Mutating a nanobody against a glutamine amidotransferase type-2 domain-containing protein

The target is a glutamine amidotransferase type-2 domain-containing protein from Christiangramia sp.

Target sequence: MTEKRQPMMKDAVNAQKEFPHYVDCTSKRSFIGDINEHALFADGFDSAIVGYDASSYCVVYNYDKCLKVLMERDDMSYPEAHEFMEFNVVGAYVGDFTPIFVHTL

Starting nanobody, numbered sequentially along the chain: DVQLQESGGGLVQAGGSLRLSCAASGSIFSNSMVGWWRQAPGKEREFVARILTPDNITLADSVKGRFTISIDSAENTLALQMNRLKPEDTAVYYCFAPNLFDYWGQGTQVTVSS

This is the structural model for those sequences.
Amino acid sequence: MTEKRQPMMKDAVNAQKEFPHYVDCTSKRSFIGDINEHALFADGFDSAIVGYDASSYCVVYNYDKCLKVLMERDDMSYPEAHEFMEFNVVGAYVGDFTPIFVHTL
Amino acid sequence: DVQLQESGGGLVQAGGSLRLSCAASGSIFSNSMVGWWRQAPGKEREFVARILTPDNITLADSVKGRFTISIDSAENTLALQMNRLKPEDTAVYYCFAPNLFDYWGQGTQVTVSS
Repeated sequence: MTEKRQPMMKDAVNAQKEFPHYVDCTSKRSFIGDINEHALFADGFDSAIVGYDASSYCVVYNYDKCLKVLMERDDMSYPEAHEFMEFNVVGAYVGDFTPIFVHTL
Repeated sequence: DVQLQESGGGLVQAGGSLRLSCAASGSIFSNSMVGWWRQAPGKEREFVARILTPDNITLADSVKGRFTISIDSAENTLALQMNRLKPEDTAVYYCFAPNLFDYWGQGTQVTVSS
């Protein structure tokens, strides 16, 4: 089943994200946001949050979990998801709080 | 910051054709996945088409064979050519360019009359 990607509209997100599938991910986002009010979050990758960098307070994401999100939500093959991450995500710079994407071993 | 603006929507009779365009601030179309979603009244938004790279284009099953997605290098715009339109194609069409953040246009209305 291809997961449909919805625009990040305020009302739809609020109505549907209260529910249990994402409680742990929402907790990490809320915790980091409290620590760093300027934290920048990659849209749609909350389930891939690892934590935050102790020095910069940038949000840290698990790269492989980001691939999983793209493959399951956006119906991408592994090569497509990898290409998206390499060309659209990991090279982006959006200021001092640009999120970090790590490979875990 | 990226801003996306759609154009080319309108009213067209069933069986007709329409070409949508999306302009972006900056060079996002050369280095990013870009695509189109649509939302009909009373329905959830649904995927229409995307370009991941020039050699990796995906279309929704409902539009395969009728719609073509492309990047117009001369105008630096994303285009959606819609042929053999059906009343069920009536929707607001959104340009979509996910990157680190999800960038959406404001939408353009397409209405297909019987």

All structures and binding outcomes here are computed predictions, and none has been measured in an experiment.

The first candidate is M33R+P98D+L100N. In the starting nanobody, M33 in CDR1 touches target M76, F84 and N88. In CDR3, P98 rests on target F84, and L100 nestles among target A42, A92, V94, P99 and F101. The candidate is expected to be a weaker binder, so the start remains the incumbent. No reliable bound structure emerges, plausibly because polar side chains replace nonpolar ones on a largely hydrophobic surface.

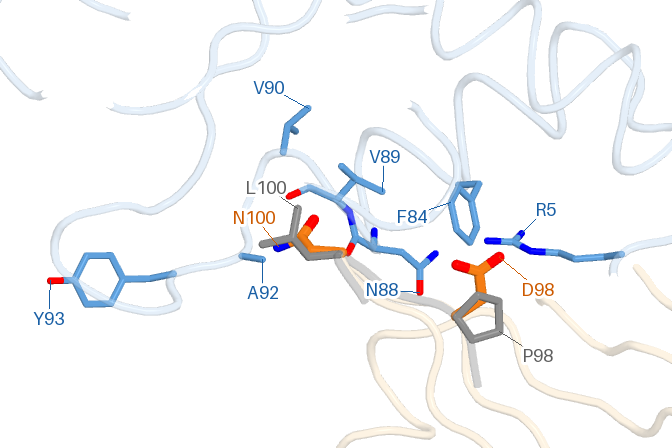
L100N and P98D overlaid on the earlier pose near target F84, N88 and A92, with old side chains gray, new ones orange and target residues blue. Only one of the repeated predictions is pictured each time, with dashes for its possible hydrogen bonds; the text follows the consensus of the predictions, so the two can differ.

Next comes S32R+P98K. S32 in CDR1 only grazes target N88, while P98 lies against target F84. The pair is computed to be favorable and becomes the incumbent. The binder shifts, and K98 keeps the F84 contact while forming a salt bridge with target D74, despite the nearby positive charge of target R73. R32 still only grazes N88, so the lysine is the likelier contributor, though it is not tested alone.

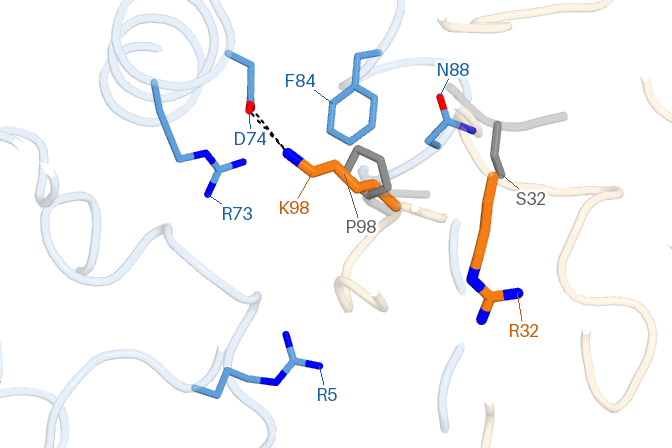
P98K and S32R with target R73, D74, F84 and N88.

In R50G+N99E, the original R50 in CDR2 forms a salt bridge with target E80, and N99 in CDR3 leans on target N88. A much weaker binder is expected, and the incumbent stays. The complex cannot be modelled with confidence. Losing a positive charge and adding a negative one probably suits this acidic surface poorly.

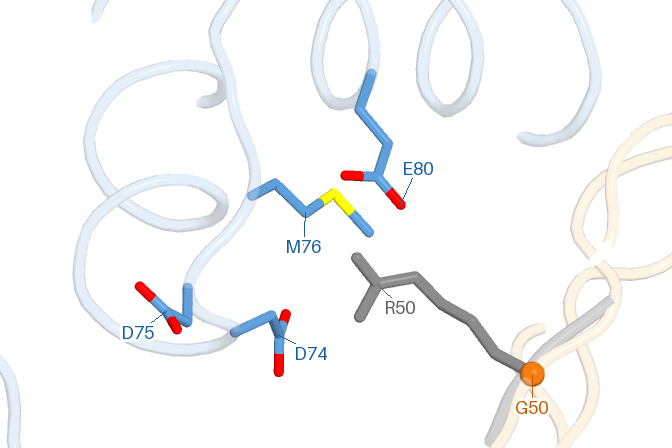
R50G overlaid on the earlier pose, with target D74, D75, M76 and E80.

R50L changes only the arginine that pairs with target E80. It is computed to be strongly unfavorable and is dropped. The binder finds no convincing placement, which suggests that a hydrophobic side chain cannot stand in for the charge here.

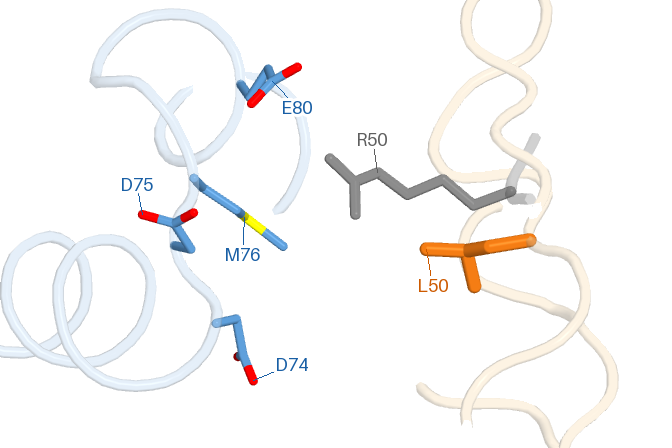
R50L beside target D74, D75, M76 and E80.

N31D alters a CDR1 residue whose backbone hydrogen-bonds to target N88. The computed effect is about neutral, and the incumbent keeps N31. Aspartate makes the same bond, as is reasonable for a contact that does not use the side chain.

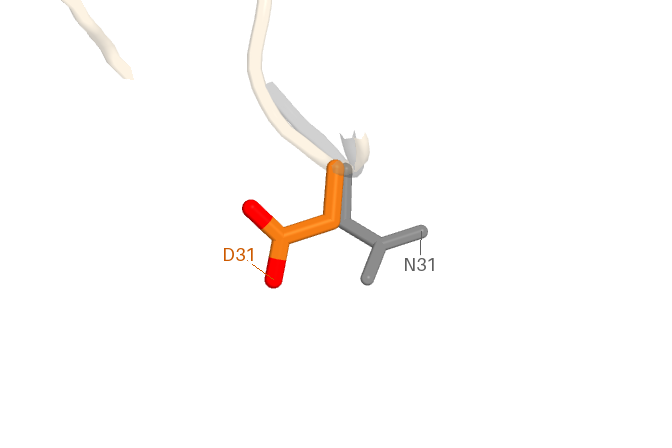
N31D, with no target residue near enough to draw.

R50W+L52F+L100F puts aromatic rings at three sites. R50 pairs with target E80, L52 in CDR2 lies against target E80, E83 and F84, and L100 occupies the hydrophobic patch around target V94. This candidate is expected to be a far weaker binder and is set aside. Its placement is uncertain. The rings may crowd the interface, but losing R50 could be explanation enough.

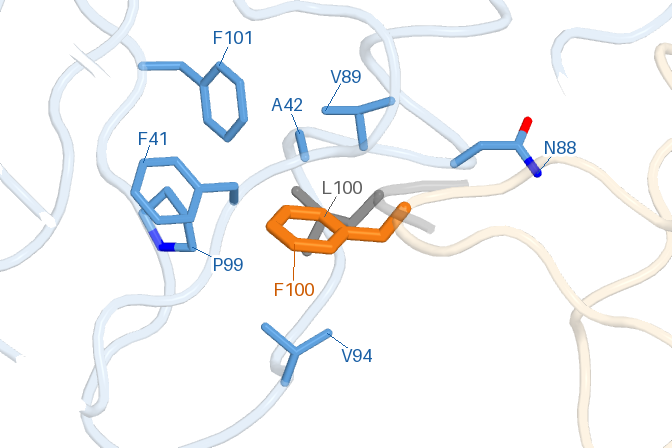
L100F among target F41, A42, V94, P99 and F101.

Consider R32D+N99D+D102W. R32 brushes target N88, N99 rests against it, and D102 in CDR3 hydrogen-bonds through its backbone to target D43, despite their like charges. The combination is computed to be highly unfavorable, leaving the incumbent in place. With no dependable structure, both the added acids and the bulky tryptophan remain possible causes.

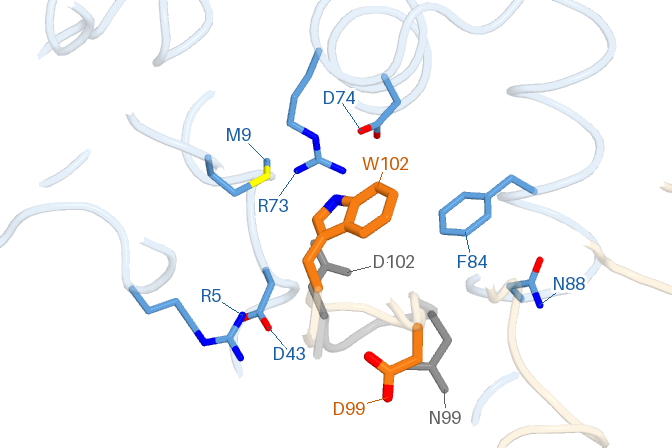
D102W and N99D overlaid on the earlier pose, with target D43, R73, F84 and N88.

R32K+T58K+N99D revisits the two neighbors of target N88 and also changes T58 in CDR2, which scarcely reaches target E80. A stronger binder is expected, and all three mutations are carried forward. In a shifted pose, K58 forms a salt bridge with target D75 and hydrogen-bonds to its backbone, while K32 and D99 make only glancing contacts. Binder K98 trades its salt bridge for a hydrogen bond to the backbone of target D43. The new charge pair is a plausible reason, although the mutations are not separated.

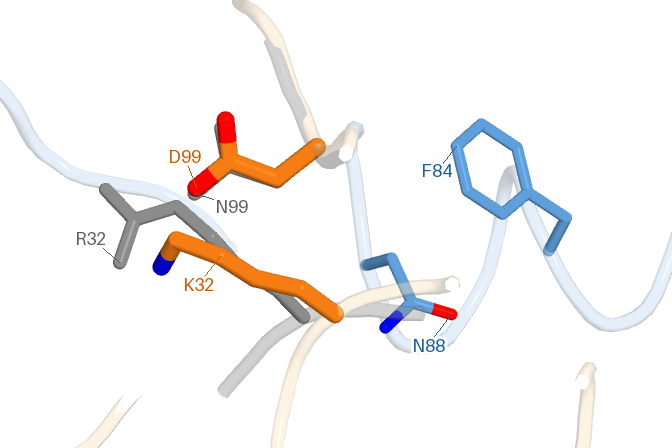
N99D and R32K with target F84 and N88.

D99E lengthens a side chain that lightly touches target F84, N88 and V89. The mutation is computed to be unfavorable, so D99 stays. E99 settles against target N88, while binder K98 regains its bridge to target D74 and loses its bond to target D43. The longer acid may disturb the way CDR3 sits.

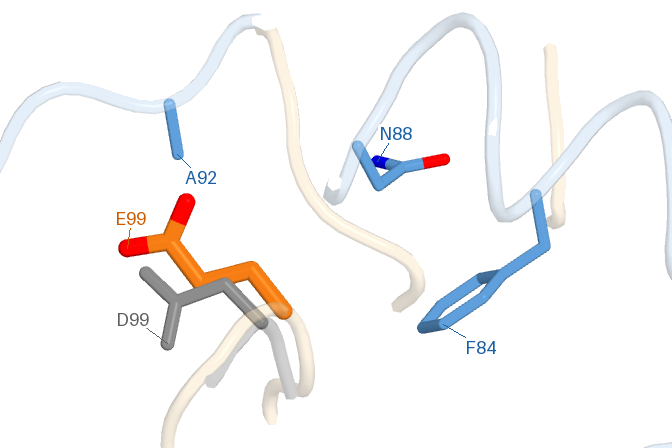
D99E with target F84, N88 and A92, the old binder overlaid on the new pose.

T53Q+K98R+F101S spans two loops. T53 in CDR2 skims target E83. In CDR3, K98 contacts target D43, F45 and F84, and binder F101 lies against target D43 and V94. The candidate is expected to be a much weaker binder and is discarded. No trustworthy pose results; lost aromatic packing is one possible cause.

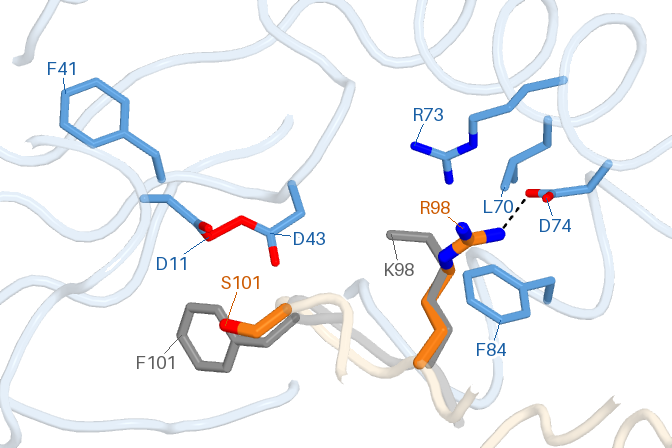
K98R and F101S with target F41, D43, R73, D74 and F84.

F101N replaces only the binder ring that covers target D43 and V94. It is computed to be very unfavorable, and the incumbent stands. Again the binder cannot be placed reliably. This single mutation suggests that a small polar side chain cannot supply the packing needed here, which would also fit the serine result.

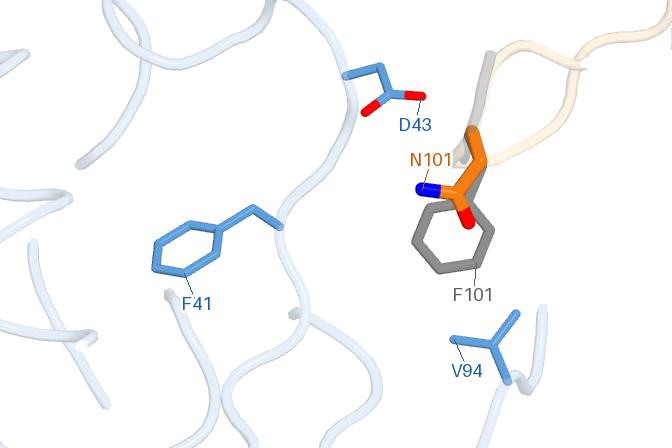
F101N beside target F41, D43 and V94.

N56R changes a CDR2 residue that touches and hydrogen-bonds to target E80. Expected to be a stronger binder, this candidate takes over as incumbent. R56 lies along target E80 and forms a salt bridge with target E83, so its reach and charge probably suit this acidic helix.

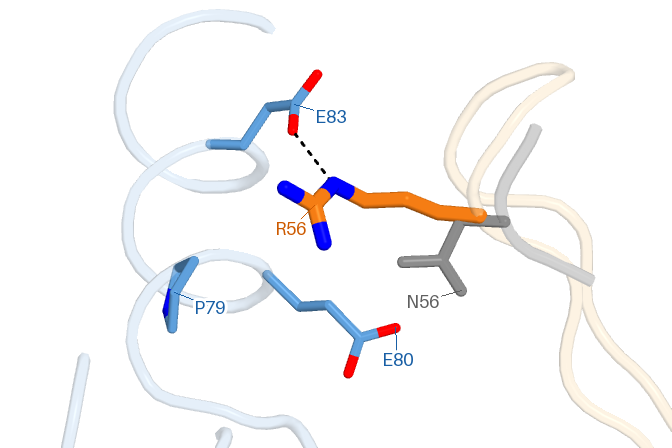
N56R with target P79, E80 and E83.

F29L+K32S lies in CDR1, where F29 has no lasting target contact and K32 just brushes target N88. The pair is computed to be favorable and is kept. Neither new residue gains a contact, although binder R56 now also touches target P79. The contacts do not clearly explain the gain.

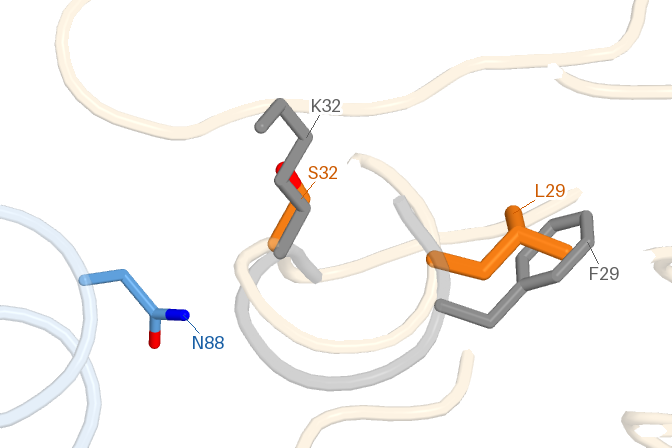
K32S and F29L, with target N88.

M33L swaps the methionine lying against target M76 and F84. Predicted binding is essentially unchanged, and M33 is retained. Leucine keeps only the F84 contact, which suggests that nonpolar packing on that ring is sufficient.

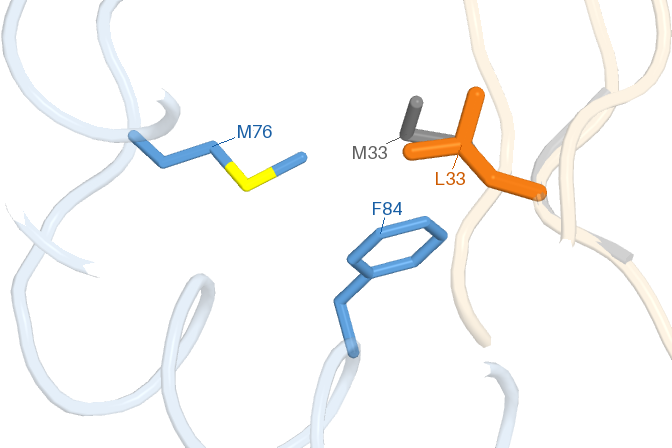
M33L with target M76 and F84.

R50L+T53K+R56G reworks CDR2. R50 bonds to the backbone of target D74 and pairs with target E80, T53 skims target E83, and R56 contacts target P79, E80 and E83. A far weaker binder is expected, so the incumbent holds. No credible pose is found. Both arginine salt bridges are removed, a likely cost given the earlier result for R50L alone.

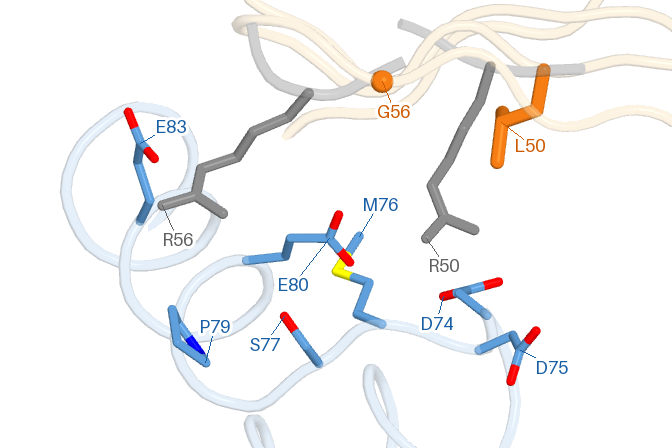
R56G and R50L with target D74, P79, E80 and E83.

T53S+R56I+D99N changes the threonine near target E83, the arginine bridging to that same acid, and the aspartate grazing target F84, N88 and V89. The set is computed to be favorable and becomes the incumbent. S53 hydrogen-bonds to target E83, I56 rests on target E80, and N99 sits against target N88. Together these contacts may outweigh the lost salt bridge, but no single mutation can take the credit.

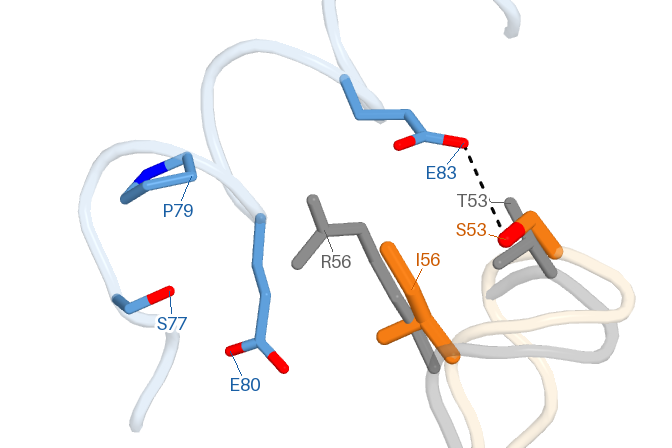
R56I and T53S with target S77, P79, E80 and E83.

This incumbent is the best design overall and is expected to be a much stronger binder than the start, with a confidently predicted interface. It carries F29L+T53S+N56I+T58K+P98K, positions 32 and 99 having returned to their original residues.

Final sequence: DVQLQESGGGLVQAGGSLRLSCAASGSILSNSMVGWWRQAPGKEREFVARILSPDIIKLADSVKGRFTISIDSAENTLALQMNRLKPEDTAVYYCFAKNLFDYWGQGTQVTVSS

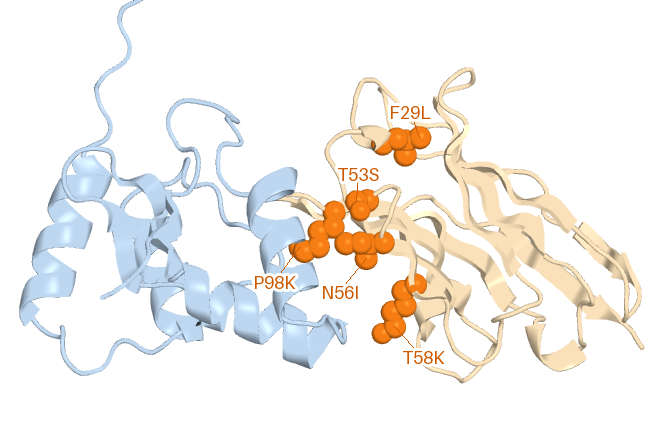
The whole final complex, with the target pale blue, the binder pale orange and side chains that differ from the start as orange spheres.

The predictions favor a binder whose CDR3 offers hydrophobic side chains, L100 and F101, to the patch around target V94, with backbone hydrogen bonds from positions 100 and 102 to target D43. Lysine at 98 fits beside target F45 and F84 while bonding to the target backbone. Binder L52, and methionine or leucine at 33, provide further nonpolar cover for target F84.

Toward the target's acidic stretch from D74 to E83, the predictions favor arginine at 50, along with the combinations that bring lysine to 58 and serine to 53. Position 56 can be arginine or, in the final combination, isoleucine, both lying against target E80. Position 99 accommodates asparagine or aspartate, while 31 and 32 allow some variation. The changes to avoid are replacing R50, putting a small polar residue at binder position 101, and placing glutamate at 99. Replacing L100 or D102 also looks risky, although that evidence comes only from combined mutations.